# Editing a nanobody against a DUF433 protein

The target was a bacterial DUF433 domain-containing protein.

Target sequence: MLQEFLISRDQEVMGGTPVFAGTRVPVQALIEELMAGRSIHEFQEGYPRVETEQIIELLRRVSEMLETAHI

Starting nanobody, numbered sequentially along the chain: QVQLVESGGGSVQAGGSLRLSCAASGYNFIILATAWFRQAPGKGDERVAVIYIGNGYTNYADSVKGRFTISQDNAKNTVYLQMNSLKPEDTALYYCASVIFDSDGELTLNWGQGTQVTVSS

Backbone model:
């Protein structure tokens, strides 16, 4: 279960698209910028309301899910 | 609803190569990372390789470094595992698993059904 302070969904915010909490920045925007070869720092220059801790915590959770995964 | 489908398993002689595919399909999802796991009879599972979608960062188990390569084709929503210099010890059921934001906005781990790799000496 994802915690509210990292990711939020609100039907009045972009139709319920997952965004970084406290922002209107979609999580997909981070993925698209990274696929374009931009760093996290470069992403934040374009999306300054997204805090470094939000990005790092999302990545930490992804890594933890894979580290604890069992067949 | 995201479905992962593995393909490319089979039988090869030691020293041979295989390429596994993990194709994702579904509606309104975002893949953040994909990993390959394997399970040999009588052994625990092992995470063999990981790729983080976006920047392409990869990590490998020591047992496969230099022999296996994980890669992505974002246009096809497909992740590959190229397995070279295969050894009998690589015999296992291989599963892909992806960390996905699904259409409900939940971060979930999704598994394929598995594909068998058998390496004979």
């Amino acid at each position: 279960m994802l915690q509210e302070f990292l990711i939020s969904r609100d039907q009045e915010v972009m139709g319920g698209t997952p965004v970084f909490a406290g922002t209107r920045v979609p999580v997909q925007a981070l993925i698209e910028e990274l696929m374009a070869g931009r760093s996290i720092h470069e992403f934040q220059e374009g999306y300054p309301r997204v805090e470094t801790e939000q990005i790092i915590e999302l990545l930490r959770r992804v890594s933890e899910m894979l580290e604890t995964a069992h067949i | 609803q995201v479905q992962l489908v593995e393909s490319g398993g089979g039988s090869v002689q030691a020293g041979g190569s295989l390429r596994l595919s993990c194709a994702a399909s579904g509606y309104n999802f975002i893949i953040l990372a994909t990993a390959w796991f394997r399970q040999a009879p009588g052994k625990g599972d092992e995470r063999v390789a990981v790729i983080y979608i976006g920047n392409g960062y990869t990590n490998y188990a020591d047992s496969v470094k230099g022999r296996f390569t994980i890669s992505q084709d974002n246009a096809k929503n497909t992740v590959y595992l190229q397995m070279n210099s295969l050894k009998p010890e690589d015999t296992a059921l291989y599963y892909c698993a992806s960390v996905i934001f699904d259409s409900d906005g939940e971060l979930t781990l999704n598994w394929g059904q598995g594909t068998q790799v058998t390496v004979s000496s």

All structures and binding outcomes here were estimated by computation, and none was measured.

## CDR3 and CDR2

The first candidate carried F101→L in CDR3, and predicted affinity rose. The phenylalanine had rested against target I7, V27 and L58. Leucine kept I7 and V27 but exchanged L58 for P18, while binder D104 gained a salt bridge to target R9. The smaller side chain may have let the loop settle more comfortably on this nonpolar patch. This design became the incumbent, the base for further edits.

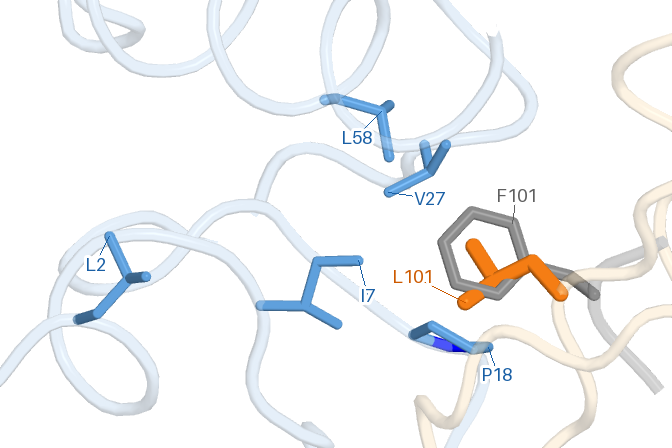
F101→L, with the old side chain in gray, the new one in orange, and target I7, P18, V27 and L58 in blue. Each close-up shows one of several predicted models, with close polar atoms joined by dashes; the description keeps to bonds found in a majority of the models.

Combining G54→V, N55→K, D104→S and L107→F weakened predicted binding. Binder V54 reached target L59, F107 added target I7, and K55 stayed peripheral. Serine at 104, however, had only a backbone hydrogen bond to target R9 in place of the salt bridge. That loss may have outweighed the added packing, though no edit was isolated.

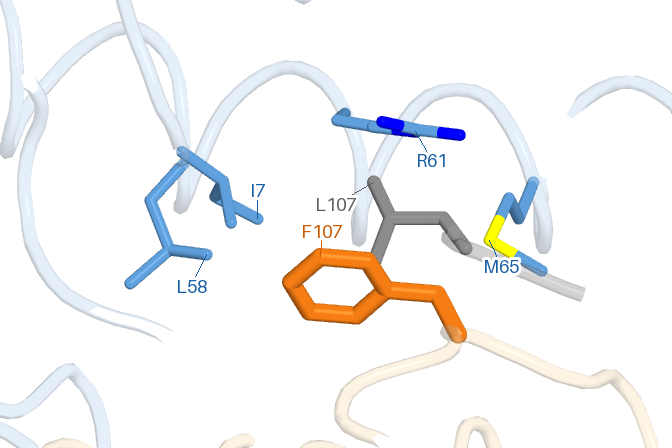
L107→F beside target I7, L58, R61 and M65.

N55→D alone, in CDR2, ranked lower than the incumbent. Asparagine and aspartate both just grazed target L34. The edit added a negative charge with little change in shape, but the contacts did not explain the decline.

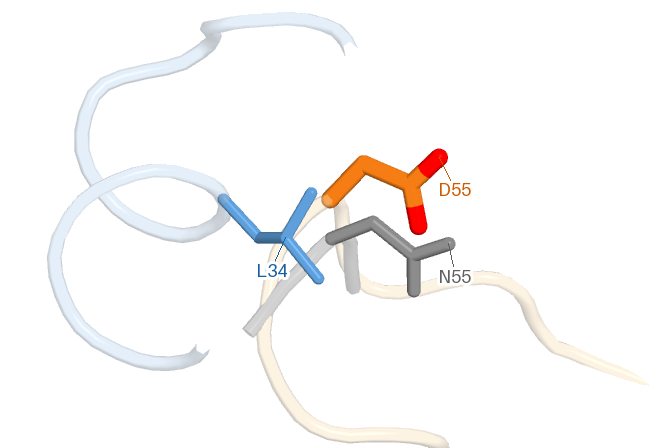
N55→D next to target L34.

## The loops facing target I31, L34 and R9

With L32→K, S103→G and G105→D, computed binding went down sharply. In CDR1, L32 had lain against target I31 and V62. In CDR3, S103 had made a backbone hydrogen bond to target R9, and G105 had skimmed target I7 and P18. The candidate could not be placed reliably, so its contacts were unknown. Putting charges beside nonpolar surfaces was a plausible cause, since stripping water from a charge is costly.

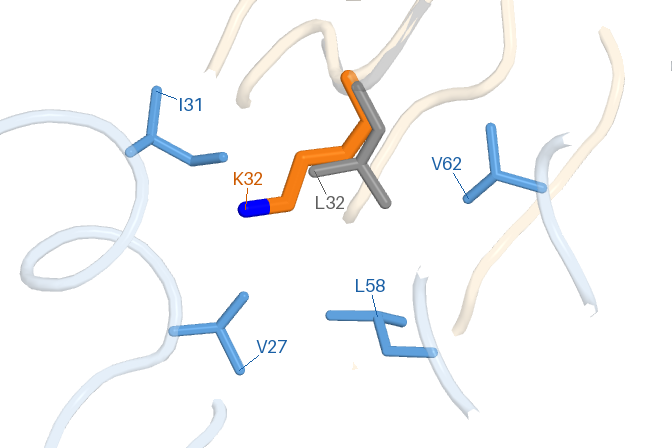
L32→K overlaid on the incumbent's pose, with target V27, I31, L58 and V62.

L32→Y was predicted to be deleterious. Tyrosine kept target I31 and V62, added L58 and hydrogen-bonded to the backbone of V27, but binder L101 lost its packing against target P18. The larger ring may have disturbed CDR3, so that a local gain came at a neighbor's expense.

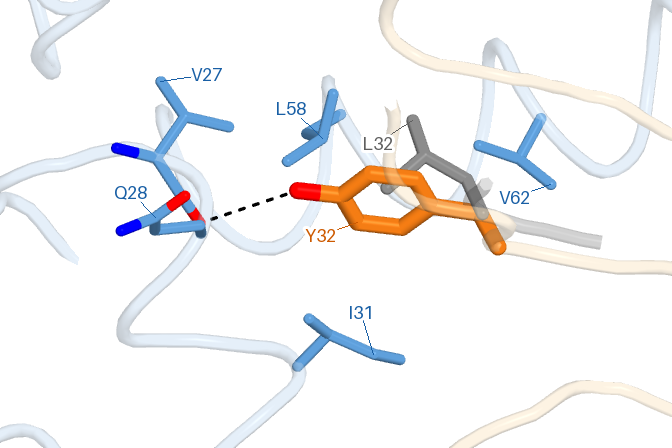
L32→Y among target V27, I31, L58 and V62.

The edit N55→T left predicted affinity about the same. Threonine's branched side chain sat more closely against target L34 than asparagine had, and binder L32 picked up target L58. This extra packing brought no clear benefit, and the edit was not kept.

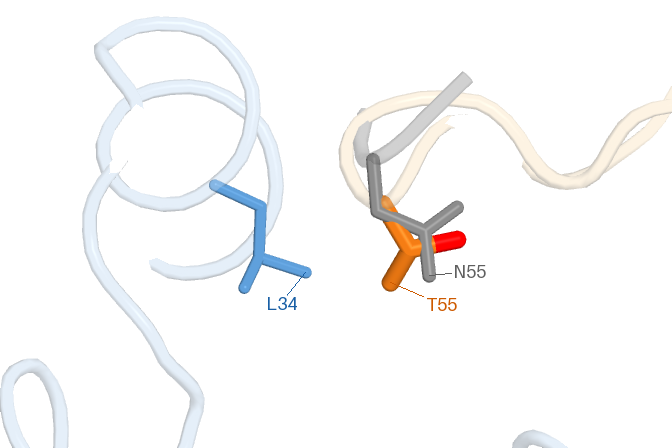
N55→T beside target L34.

A candidate with A35→S, L101→V and S103→K ranked far lower and yielded no trustworthy model of the complex. Previously, binder A35 had brushed target L66, L101 had covered target I7, P18 and V27, and S103 had bonded to target R9. Valine may have been too short for its patch, or lysine may have been repelled by the arginine.

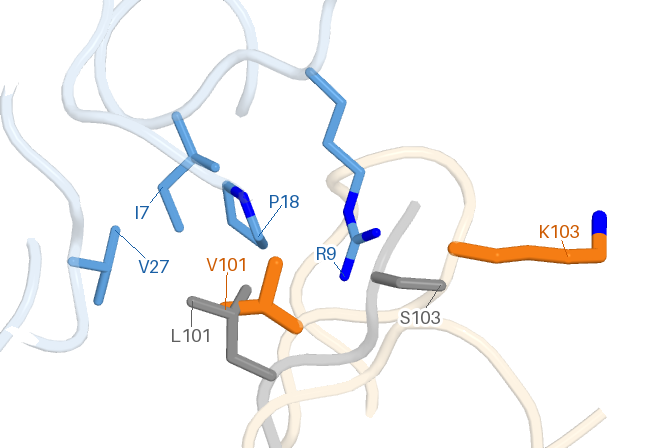
L101→V and S103→K with target I7, R9, P18 and V27.

Predicted affinity fell with L32→F, L101→F and G105→A. Binder F32 added target V27 and L58, while the restored F101 kept target I7 and P18 but lost V27. Binder A105 only grazed target R9, and although Y52 gained target L66, the D104 salt bridge disappeared. The two rings may have competed for space, consistent with leucine outranking an aromatic residue in the single edits at each position.

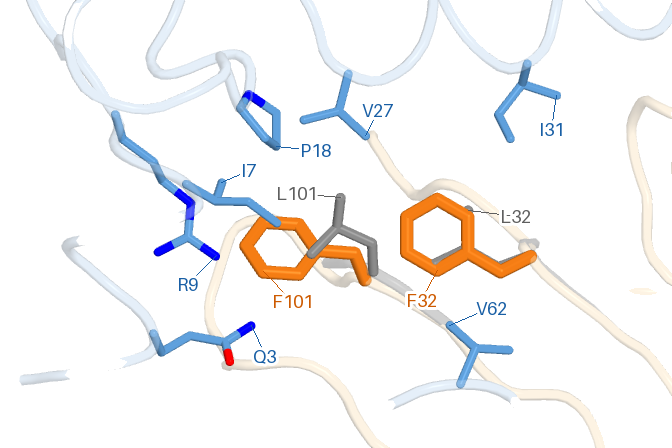
L32→F and L101→F with target I7, P18, V27, I31 and V62.

## The target's C-terminal helix and the surrounding interface

L109→M, near the end of CDR3, gave weaker predicted binding. Leucine had contacted target A69, whereas methionine lay against target M65 and L66. Binder framework residue D45 also lost its hydrogen bond to target H70, suggesting that the edit loosened the hold on the target's tail.

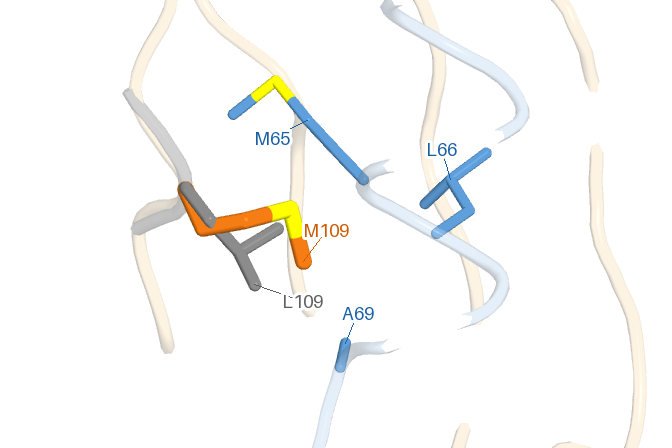
L109→M near target M65, L66 and A69.

Together, G54→A, D102→N, S103→A and D104→E were predicted to be neutral. Binder A54 gained packing against target I31 and L34 and a bond between its backbone and that of target M35. Binder N102 remained marginal, and A103 kept the backbone hydrogen bond to target R9, which therefore did not require serine. E104 lost the salt bridge despite retaining the charge. Gains and losses may have cancelled, and the incumbent stayed.

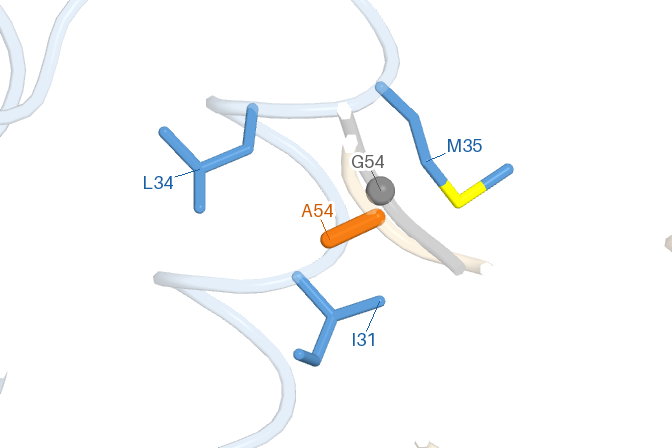
G54→A beside target I31, L34 and M35.

After I30→M, V99→A, S103→R and L107→P, predicted affinity fell steeply. Binder M30 still met target Q28, but CDR3 lost much of its contact with the helix. V99 had covered target V62, M65 and L66, whereas alanine scarcely reached V62. L107 had covered target L58, R61 and M65, whereas proline kept only M65. The bonds from binder 103 and 104 to target R9 also vanished. Lost packing and lost polar contacts probably both contributed.

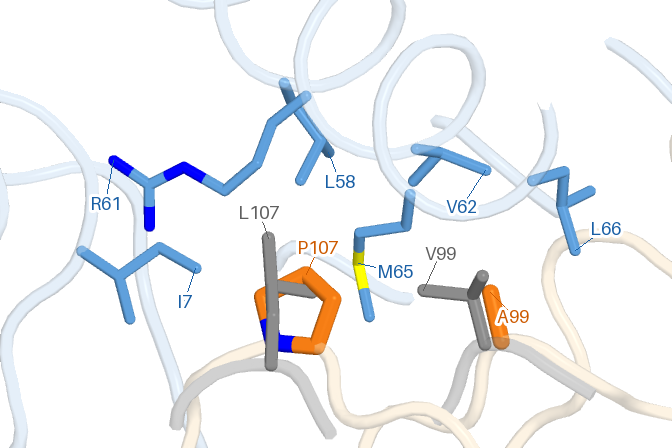
L107→P and V99→A with target L58, R61, V62, M65 and L66.

The set L32→K, A35→I, D104→I and L107→E was predicted to be strongly deleterious. No dependable placement emerged. The edits had put charges in place of the leucines facing target I31, L58, V62 and M65, added bulk near target L66, and removed the acidic partner of target R9. Any of these could have contributed.

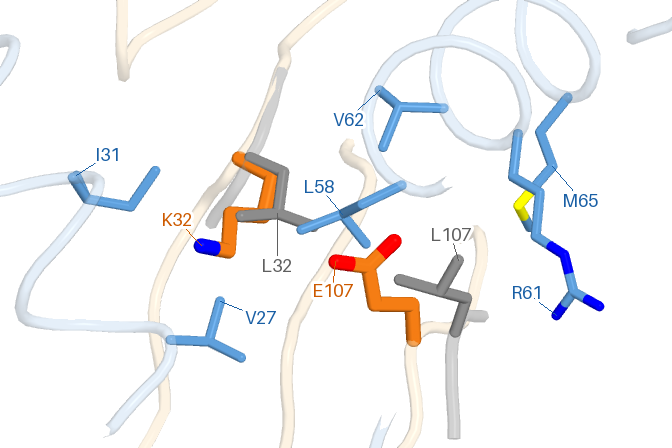
L107→E and L32→K overlaid on the incumbent's pose, with target I31, L58, R61, V62 and M65.

Computed binding went far down with I30→S, A35→Q, V99→F and G105→L, and the complex was too uncertain to interpret. Serine shortened the side chain that had met target Q28, while the other edits enlarged residues facing the helix or target I7 and P18. Crowding was one possibility, especially where binder V99 had already fitted against target V62, M65 and L66.

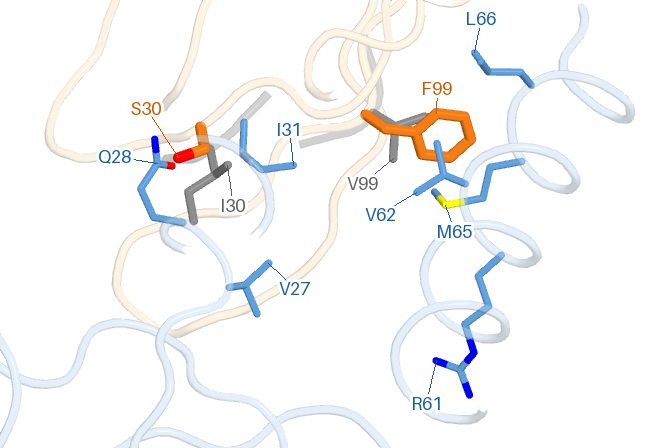
V99→F and I30→S overlaid on the incumbent's pose, with target Q28, V62, M65 and L66.

## CDR2 and the tip of CDR3

Predicted binding was stronger with I53→T, N55→D and G105→A. Binder T53 and D55 made only glancing contacts, like their predecessors, but G54 between them gained a backbone-to-backbone hydrogen bond with target M35. Binder A105 settled against target S8 and P18, where glycine had made little contact. Because N55→D had ranked lower alone, the benefit probably came from the other edits or from the combination. All three passed into the new incumbent.

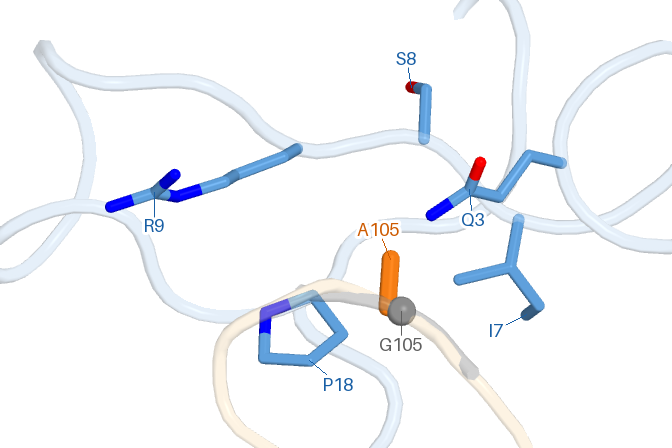
G105→A near target I7, S8, R9 and P18.

L107→K ranked far below that incumbent. Leucine had lain against target L58 and M65, and the lysine candidate could not be positioned with confidence. This single edit showed that position 107 mattered in its own right, probably because a charged tip suited that nonpolar surface poorly. Nearby target R61 may have added repulsion.

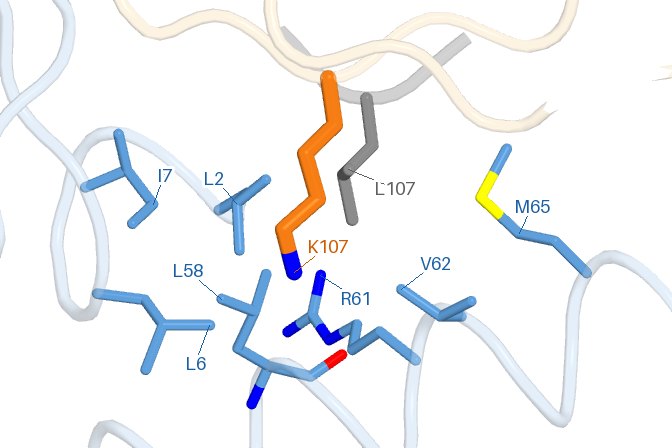
L107→K overlaid on the incumbent's pose, with target L58, R61, V62 and M65.

With E106→A, computed binding was essentially unchanged. Both glutamate and alanine merely brushed target Q3, suggesting that this side chain contributed little despite adjoining the sensitive L107. The incumbent kept its glutamate.

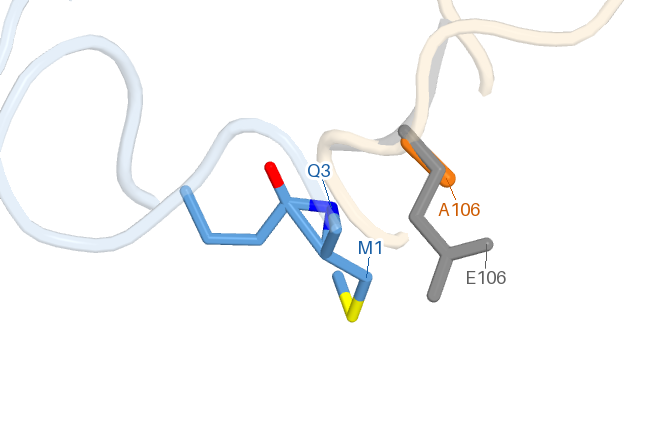
E106→A near target M1 and Q3.

## The three CDRs across the target's helices

For I30→L, V50→M, D102→N and A105→G together, predicted affinity rose. Binder L30 kept target V27 and Q28 and added I31. The longer M50 packed against target L66, which valine had hardly reached, and binder A35 joined it there. N102 stayed at the edge of target P18, while the restored G105 traded packing on target S8 and P18 for a backbone hydrogen bond to target Q3. Fuller coverage of the helices may have helped, though no single edit could be credited. All four were carried forward.

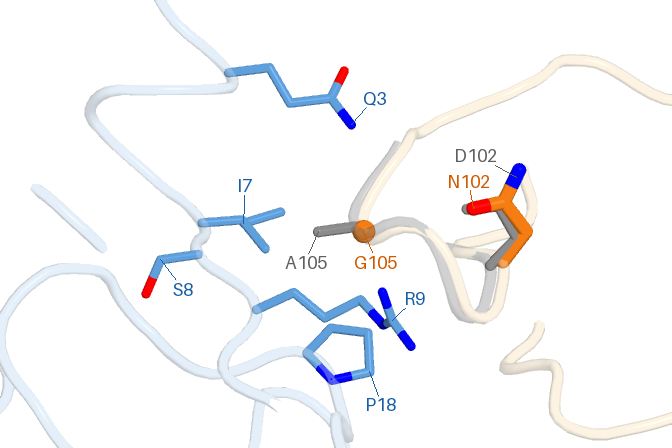
A105→G and D102→N with target Q3, S8, R9 and P18.

L32→V made predicted binding much weaker. Valine retained target V62 but lost I31, and the binder shifted. Although L107 gained target V62, L30 lost target V27 and Q28, and A35 lost target L66. Given that tyrosine had also ranked lower, leucine appeared to have a suitable length for spanning the helices without disturbing its neighbors.

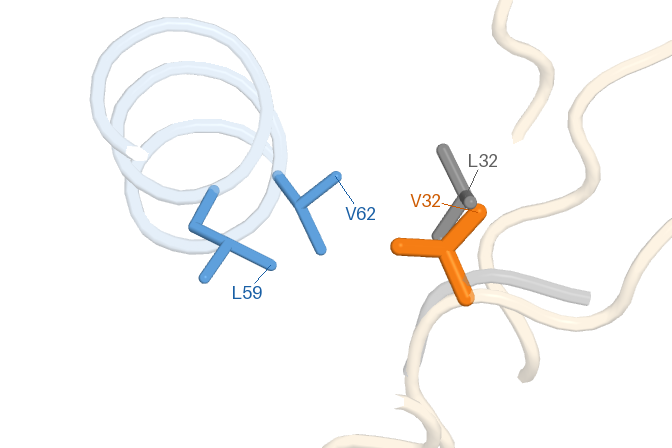
L32→V with target L59 and V62, the earlier binder overlaid on the new pose.

A candidate bearing V99→I, G105→H and T108→R ranked far lower, with no reliable bound arrangement. In the incumbent, V99 had fitted against target V62, M65 and L66, G105 had bonded to target Q3, and T108 had skimmed target M65. Each edit added bulk, so crowding or a changed CDR3 shape was plausible, but the cause remained unresolved.

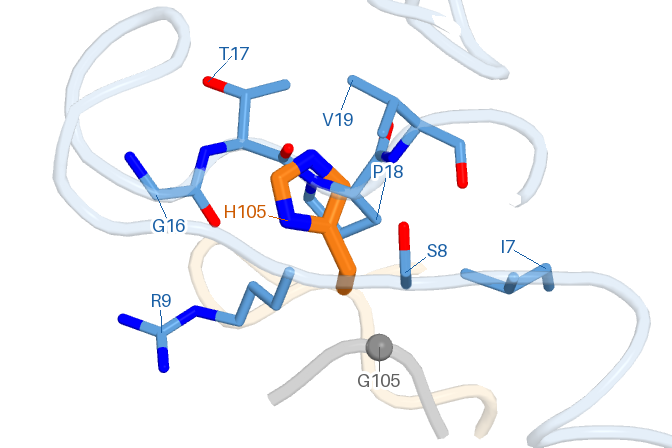
G105→H overlaid on the incumbent's pose, with target I7, S8, R9 and P18.

## The whole interface

The best design carried I30→L, V50→M, I53→T, N55→D, F101→L and D102→N, and its predicted binding was far stronger than that of the starting nanobody. Its interface was modelled with confidence.

Final sequence: QVQLVESGGGSVQAGGSLRLSCAASGYNFLILATAWFRQAPGKGDERVAMIYTGDGYTNYADSVKGRFTISQDNAKNTVYLQMNSLKPEDTALYYCASVILNSDGELTLNWGQGTQVTVSS

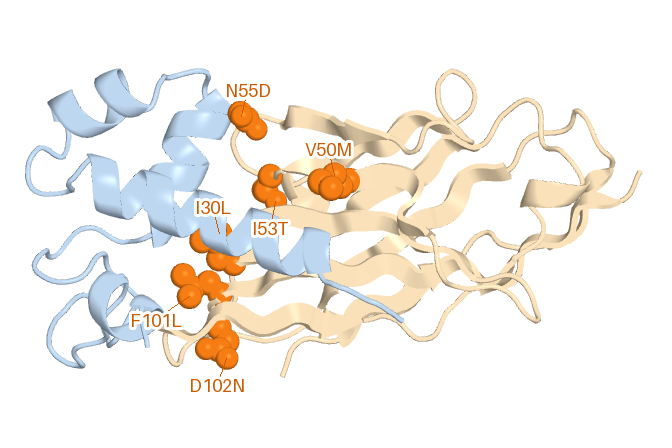
The final complex, with the target in pale blue, the binder in pale orange and side chains that differ from the start as orange spheres.

The predictions favored medium-sized nonpolar side chains at the center of the interface. Binder L32 spanned target I31 and V62, V99 covered target V62, M65 and L66, L101 met target I7, P18 and V27, and L107 lay along target L58, R61 and M65. Single edits supported leucine at 32, 101 and 107, whereas support for V99 and the flanking L30 and M50 came only from combinations.

Around that center, the favored design held the target's A69–I71 tail with L109 and framework residues including F37, D45, Y95 and W111. Backbone hydrogen bonds linked binder G54 to target M35, S103 to target R9, and G105 and L107 to target Q3. Aspartate stayed at binder 104, although its salt bridge was not among the final contacts. Binder 106 tolerated alanine, and the effect of edits at 55 depended on the residue and its context.

The predictions argued against charges at binder 32 and 107, aromatic rings at 32 and 101, a shorter side chain at 32 and methionine at 109, and less directly against resizing V99. They favored filling the target's nonpolar surface while leaving neighboring contacts intact.